Designing an antibody Fv against a DUF4183 domain protein

The target is a DUF4183 domain-containing protein from Bacillaceae, possibly one domain of the full protein. Its site combines loops, strands and a short helical turn. Every structure and binding verdict here comes from computation, not experiment.

Target sequence: MNNNFCYCPPVPPTPPPPSNVLKAETSQYTAISDGVKTVYTNQDKVPEYSTSDILNPNDVSYINLFINGILQPATIYNVQPGSLQLLVDQSDIPRNGVPIILQFIKILSN

Starting design: VH: QVQLQQSRAELARPGASVKMSCKASGYISTAGNLQWVKQRPGQALEWIGYIVPVIGLAKNNQKFKDKATLTADKSSSTAYMQLSSLTSDDSAVYYCARMTDKPAYWGQGTTLTVSS VL: DIVLTQSPAILSVTPGDSVSLSCRASQSVGTSLHWYQQRSHESPRLLITYASDSASGIPSRFSGNGSGTDFTLNINSVETEDFGMYFCQQDWRTPYTFGGGTKLEIK

In silico complex, binder last:
Amino acid sequence: MNNNFCYCPPVPPTPPPPSNVLKAETSQYTAISDGVKTVYTNQDKVPEYSTSDILNPNDVSYINLFINGILQPATIYNVQPGSLQLLVDQSDIPRNGVPIILQFIKILSN
Amino acid sequence: QVQLQQSRAELARPGASVKMSCKASGYISTAGNLQWVKQRPGQALEWIGYIVPVIGLAKNNQKFKDKATLTADKSSSTAYMQLSSLTSDDSAVYYCARMTDKPAYWGQGTTLTVSS
Amino acid sequence: DIVLTQSPAILSVTPGDSVSLSCRASQSVGTSLHWYQQRSHESPRLLITYASDSASGIPSRFSGNGSGTDFTLNINSVETEDFGMYFCQQDWRTPYTFGGGTKLEIK
């Protein structure tokens, strides 16, 4: 709040200072592993827990992948429009019932 | 160190309901799959279902559809299982577990005794 | 439901013996079969995942093999801490199911 002026009768509030924090839009694709698949498509989406399909990576600022609630390094997956591929060995395939969550973050310009 | 802390043993009468809890420590993500398992002495373990607390997704074994209700409070990192219309067949140890984590974590179990 | 049948029900051995425990599924579960150990008065402990993959921190004397319907857990040179219950579990298809278990006991 900027208090540079003193004014006794009703003073309109000063506007808040500009923020240096850029706004972001987020969307989420959620699927549930079947214990065998390594490729997820828009057909695998759980609609109740998703706000989008698998978006084009070129249309967002960055992407996070969570497997069983744990953030994954970018080296173990590949995203294309409508497709998520896990680059994992058999022992690292998520077990049946494990949630697969892609988070898409679009940082907005001022 | 206990990673999943389950509620204390329960003694109940036939026809009653009980609600037991499973509280996750800060190491265990509430966005993951939490499962419930029944163990009666001398019998195979039975899968009751799972819940993903942060998204509220639950999937039940059809056998337990009218017996067990799985819920969660994501703000307290606590999952719940309510068992209704209790009978002596419901006397068992009940586990919550992160069976698909590496490593896996199991609660200590909650013993339910249903006594007429 | 997929029924998992374990044999034998009881296996009496001397420490140092090597043993094999069987789990047979009523229909194919691919490799979505996992092995657990449960010692007396303890919670279950994951030993083997996906039929053959050792879980974190599990001694190399435990190994698994199989696919489809027939699975084996091997324990090479049983140690005194190995006595207890062993059961298999499938998560190929809901409802997930467990075998009835094999009790490994001292002879």

Heavy-chain residues carry the prefix H:, light-chain residues L:, and target residues none. Numbering is sequential along each chain. The site includes the Q90–D92 turn, the I93–N96 loop, the G97–P99 strand segment, and nearby I32, G35, V36, Y49, N68 and G69. Each round makes one replacement in the running best, initially the starting design.

Round 1 scores H:M99L in CDR-H3, and the predicted verdict is detrimental. The methionine's backbone hydrogen-bonds to R95, while the leucine variant has no reliable pose. Leucine has the same backbone, so its branched side chain may be the difficulty.

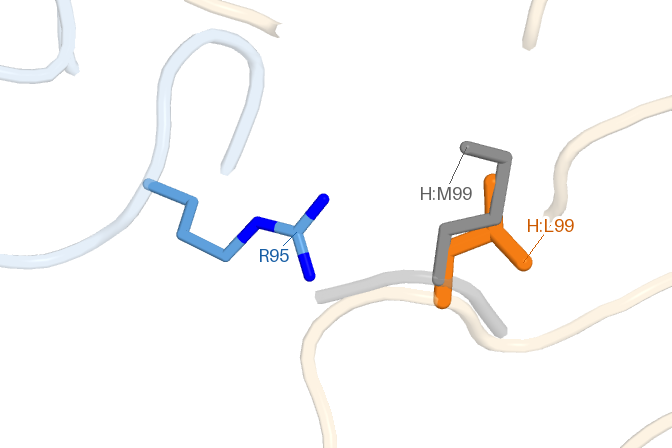
H:M99L beside R95, with the old side chain gray, the new one orange and target residues blue. Throughout, dashed lines are the polar contacts of just the one model drawn; the text counts only contacts that most of the models share.

Following H:L57V in CDR-H2, the target is predicted to be bound far worse than by the running best. Leucine rests against I32 and Y49. The variant cannot be placed with confidence, but valine is plausibly too short for this hydrophobic patch.

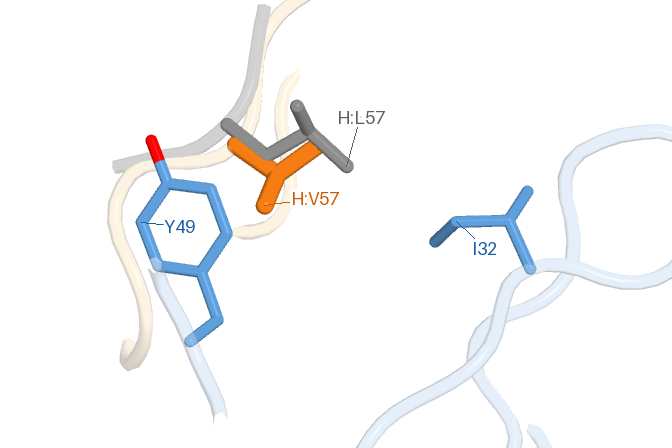
H:L57V with I32 and Y49.

By the model's reckoning, L:Q89R in CDR-L3 makes a far weaker binder. Glutamine hydrogen-bonds to R95, and no dependable pose emerges with arginine. A longer, positive side chain would likely crowd and repel the target's own arginine.

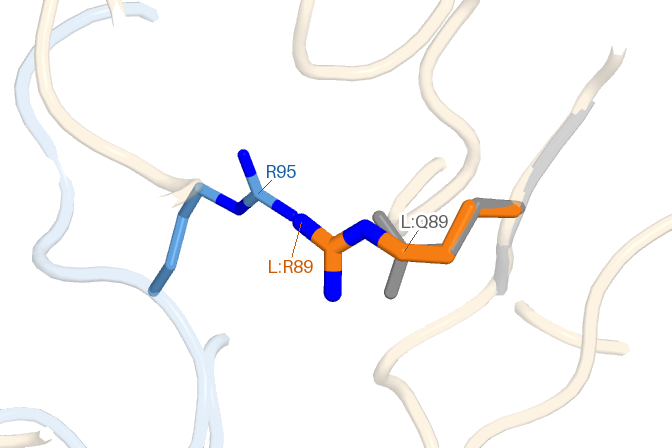
L:Q89R near R95, overlaid on the earlier design's pose.

The binder with L:Y96F in CDR-L3 is predicted to outbind the running best, and takes its place. Phenylalanine keeps tyrosine's packing against N96 but gives up the hydrogen bond to its backbone. H:K102 also loses its bonds to S91 and D92. These losses do not explain the gain, though the ring evidently suffices without a hydroxyl.

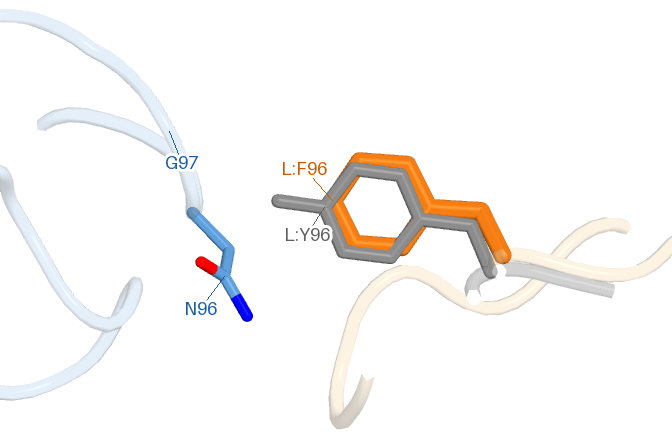
L:Y96F with N96 and G97.

The complex bearing H:G56L in CDR-H2 is likely about as tight as with the running best, which stands. Glycine and leucine both only graze Y49, so the added bulk seems to find little to grip.

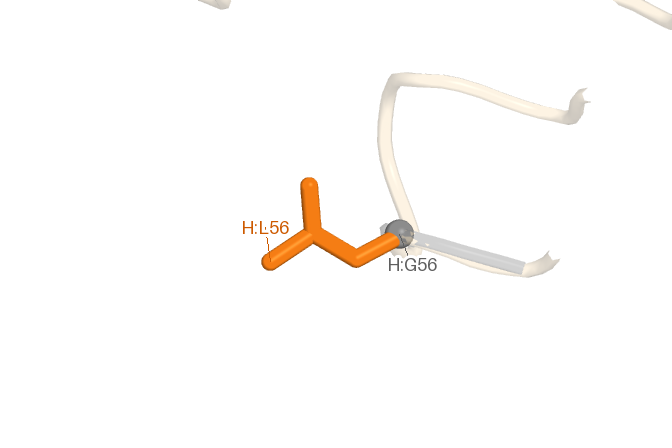
H:G56L, with no target residue close enough to draw.

As a result of L:D91E in CDR-L3, much predicted affinity is lost. Aspartate forms a salt bridge with R95, lies against N96 and hydrogen-bonds to it through the backbone. The glutamate variant's pose is uncertain, but since the charge is unchanged, the extra length is the likely problem.

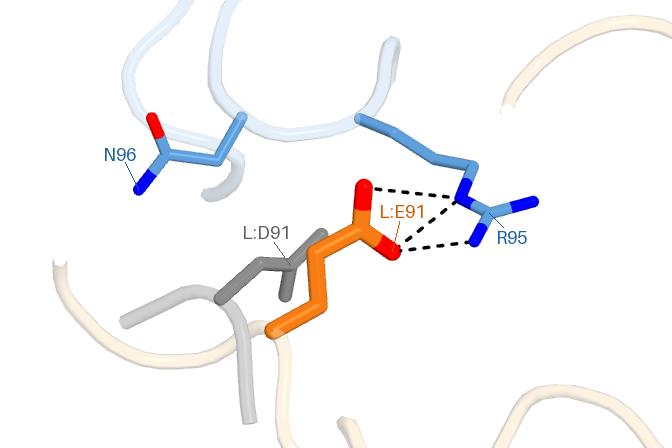
L:D91E with R95 and N96.

Round 7 scores H:N33Y in CDR-H1, and the predicted verdict is strongly detrimental. Asparagine nestles against G97 and hydrogen-bonds to its backbone, while its own backbone bonds to N68. Tyrosine yields no trustworthy pose, perhaps because a ring cannot fit so close to the strand.

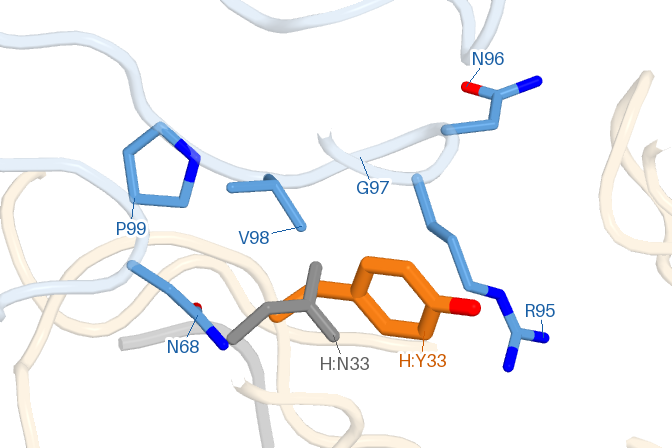
H:N33Y overlaid on the earlier design's pose, with N68 and R95 through P99.

Following L:D53K in CDR-L2, the target is predicted to be bound better, and the variant becomes the running best. Aspartate merely leans on S91. Lysine keeps that contact, hydrogen-bonds to S91 and forms a salt bridge with D92, and H:K102 regains its own bridge to D92. Replacing a negative charge with a positive one near this acidic residue probably accounts for the gain.

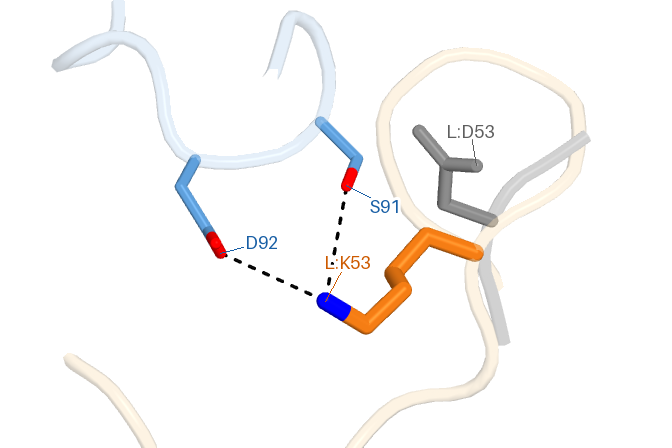
L:D53K with S91 and D92.

By the model's reckoning, H:T100S in CDR-H3 binds about as well as the running best, which stays. Threonine hydrogen-bonds to N68 and sits against R95 and V98. Serine keeps only the R95 contact, suggesting the others are dispensable.

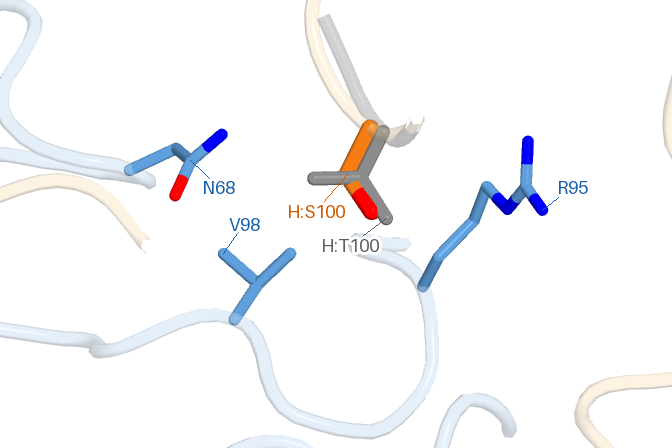
H:T100S with N68, R95 and V98.

The binder with L:W92R in CDR-L3 is predicted to outbind the running best and is carried forward. Like tryptophan, arginine lies against V36 and hydrogen-bonds to N96 through its backbone. The unchanged contacts leave the gain unexplained, though attraction to nearby D34 is possible.

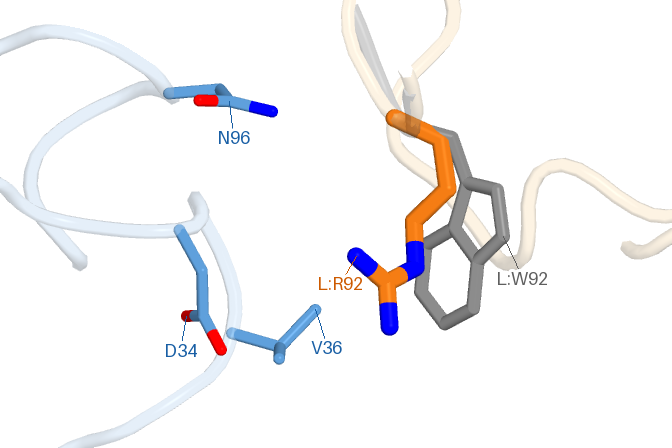
L:W92R with D34, V36 and N96.

The complex bearing H:T100D is likely about as tight as before, and threonine stays. Aspartate keeps the packing against R95 and V98 but drops the hydrogen bond to N68. Elsewhere, H:R98 bonds to the N68 backbone, L:Y36 bonds to R95, and the L:K53 bridge to D92, which comes and goes between models, reappears. These changes may offset the loss.

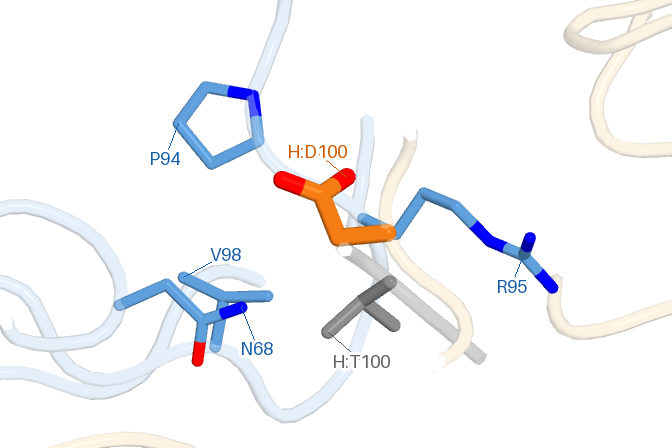
H:T100D with N68, P94, R95 and V98.

As a result of L:D91E, now tried on the updated running best, predicted affinity again falls steeply. Glutamate retains the R95 salt bridge and the backbone bond to N96, but no longer packs against N96. R95 also trades its hydrogen bond with L:Q89 for one with L:Y36. The longer acid seems to disturb the fit even with the charges still paired.

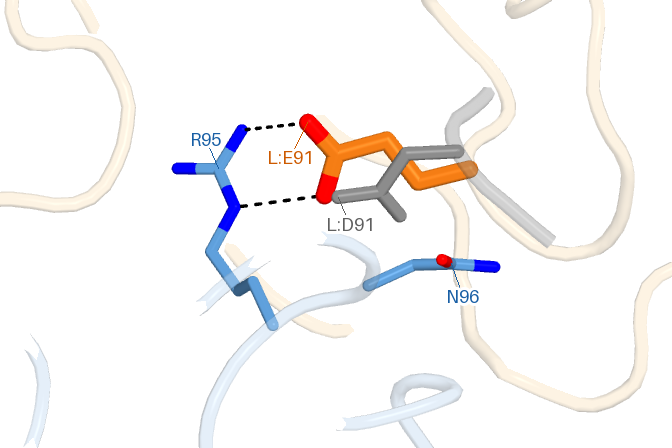
L:D91E in the updated design, with R95 and N96.

Round 13 scores H:A31G in CDR-H1, and the predicted verdict is inconsequential, so alanine stays. Its packing against G69 gives way to a hydrogen bond between the two backbones. H:S29 also bonds to the G69 backbone, and the H:T100 backbone to N68. The new bonds may only make up for the missing methyl group.

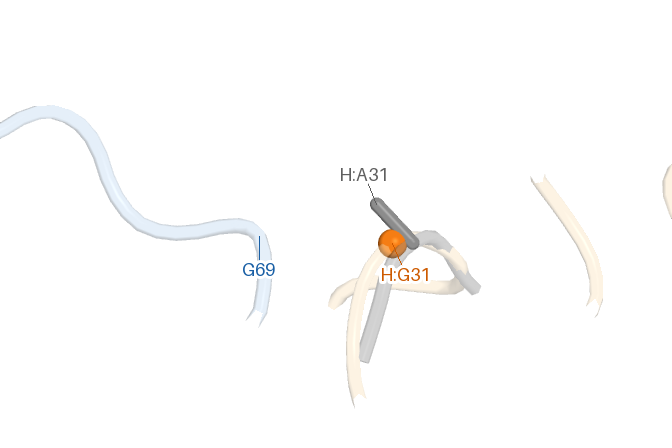
H:A31G with G69.

Following H:G32M in CDR-H1, the target is predicted to be bound worse than by the running best. Glycine only brushes N68 and G69, whereas methionine presses against N68. The added contact does not explain the decline, though a side chain here may strain the binder's loop.

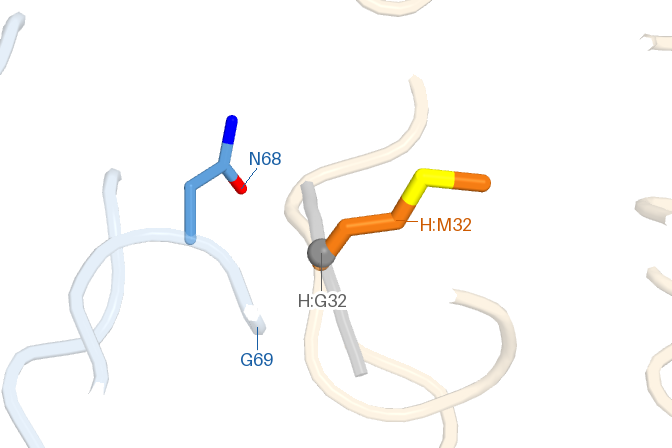
H:G32M with N68 and G69.

By the model's reckoning, L:Q89Y makes a weaker binder. Glutamine's hydrogen bond to R95 disappears, and tyrosine hardly reaches that residue. New packing of L:D91 against R95 and a returning L:K53 bridge to D92 do not compensate. Together with L:Q89R, this suggests the position suits a neutral hydrogen-bonding partner of modest size.

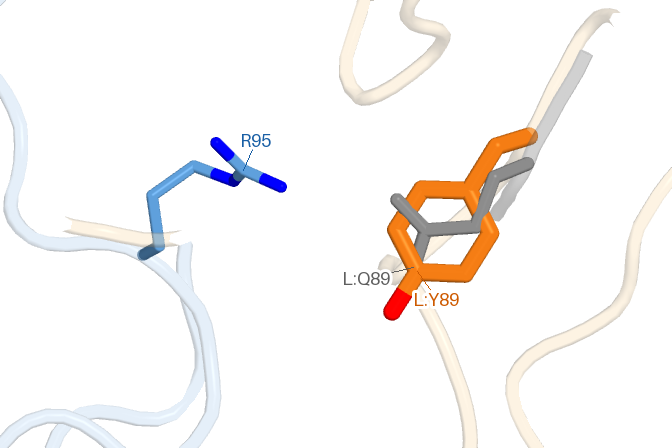
L:Q89Y with R95.

The binder with L:S32K in CDR-L1 is predicted to underperform the running best. Serine skims G35 and V36. Lysine hydrogen-bonds to the G35 backbone, but L:Y50 loses its own bond there. H:S29 and H:R98 gain bonds to the backbones of G69 and N68, yet displacing the tyrosine's interaction may cost more.

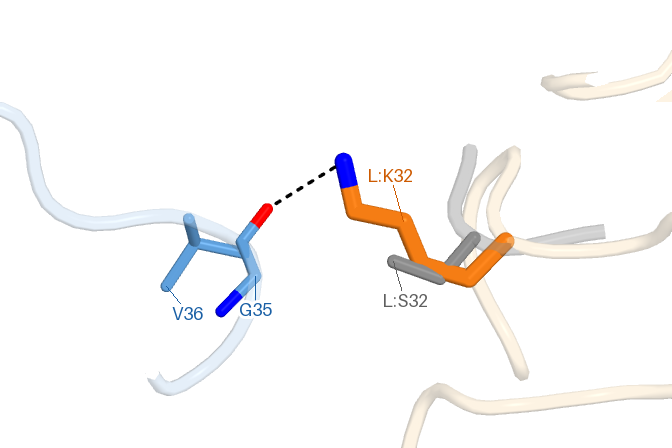
L:S32K with G35 and V36.

The complex bearing H:T100I is likely looser than with the running best. Isoleucine touches N68, R95 and V98, but both this position and H:D101 lose their hydrogen bonds to N68. New bonds from H:I55 to Y49, H:R98 to N68 and L:Y36 to R95 do not make up the difference. Serine and aspartate give up threonine's bond without a clear penalty, so the likelier cause is nonpolar bulk disturbing H:D101.

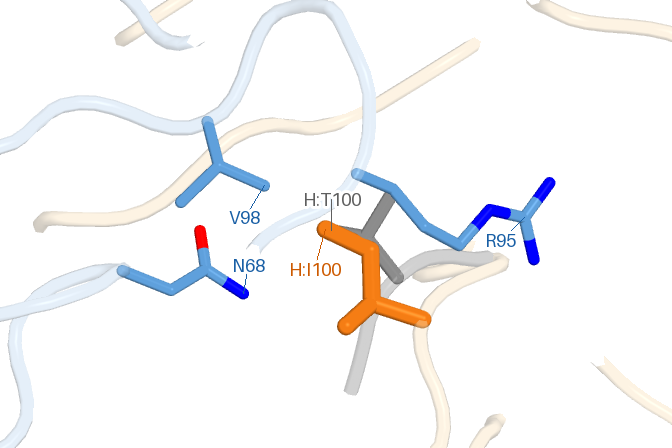
H:T100I with N68, R95 and V98.

As a result of L:Y50S in CDR-L2, predicted affinity is lost. Tyrosine hydrogen-bonds to the backbones of G35, I93 and P94 and lies against S91, I93 and R95. Serine holds no lasting contact, presumably because its hydroxyl falls short without the ring.

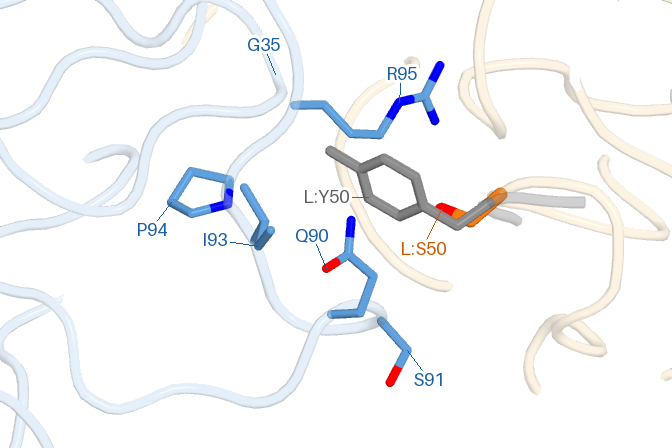
L:Y50S with G35, Q90, S91, I93, P94 and R95.

The overall best design carries L:Y96F, L:D53K and L:W92R. It has a confidently modelled interface and is predicted to bind far better than the starting design.

Final design: VH: QVQLQQSRAELARPGASVKMSCKASGYISTAGNLQWVKQRPGQALEWIGYIVPVIGLAKNNQKFKDKATLTADKSSSTAYMQLSSLTSDDSAVYYCARMTDKPAYWGQGTTLTVSS VL: DIVLTQSPAILSVTPGDSVSLSCRASQSVGTSLHWYQQRSHESPRLLITYASKSASGIPSRFSGNGSGTDFTLNINSVETEDFGMYFCQQDRRTPFTFGGGTKLEIK

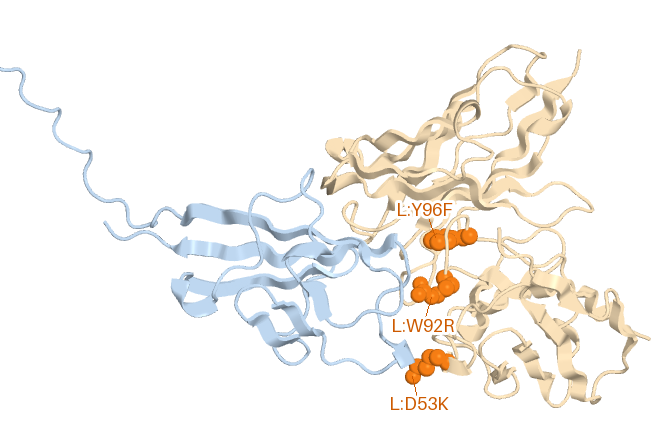
The final complex, with the target pale blue, the binder pale orange and side chains that differ from the start as orange spheres.

The predictions favor a binder that fits closely around R95 and N96, with a short acid at L:D91, a neutral amide at L:Q89 and a long-reaching tyrosine at L:Y50. L:H34 and the H:M99 backbone also bond to R95. Phenylalanine is preferred to tyrosine at L:F96, and positive side chains are favored at L:K53, near D92, and L:R92, against V36.

On the heavy chain, the predictions favor H:L57 against I32 and Y49, the compact H:N33 against G97, glycine at H:G32 and methionine at H:M99. H:T100 tolerates small polar residues, next to the bond from H:D101 to N68, while H:A31 and H:G56 show some latitude. They disfavor lengthening L:D91, shrinking H:L57 or L:Y50, and adding bulk at H:G32, H:N33 or L:Q89. Isoleucine in place of H:T100 and lysine in place of L:S32 also fare worse in the models, where a new contact can come at the expense of a neighbor's.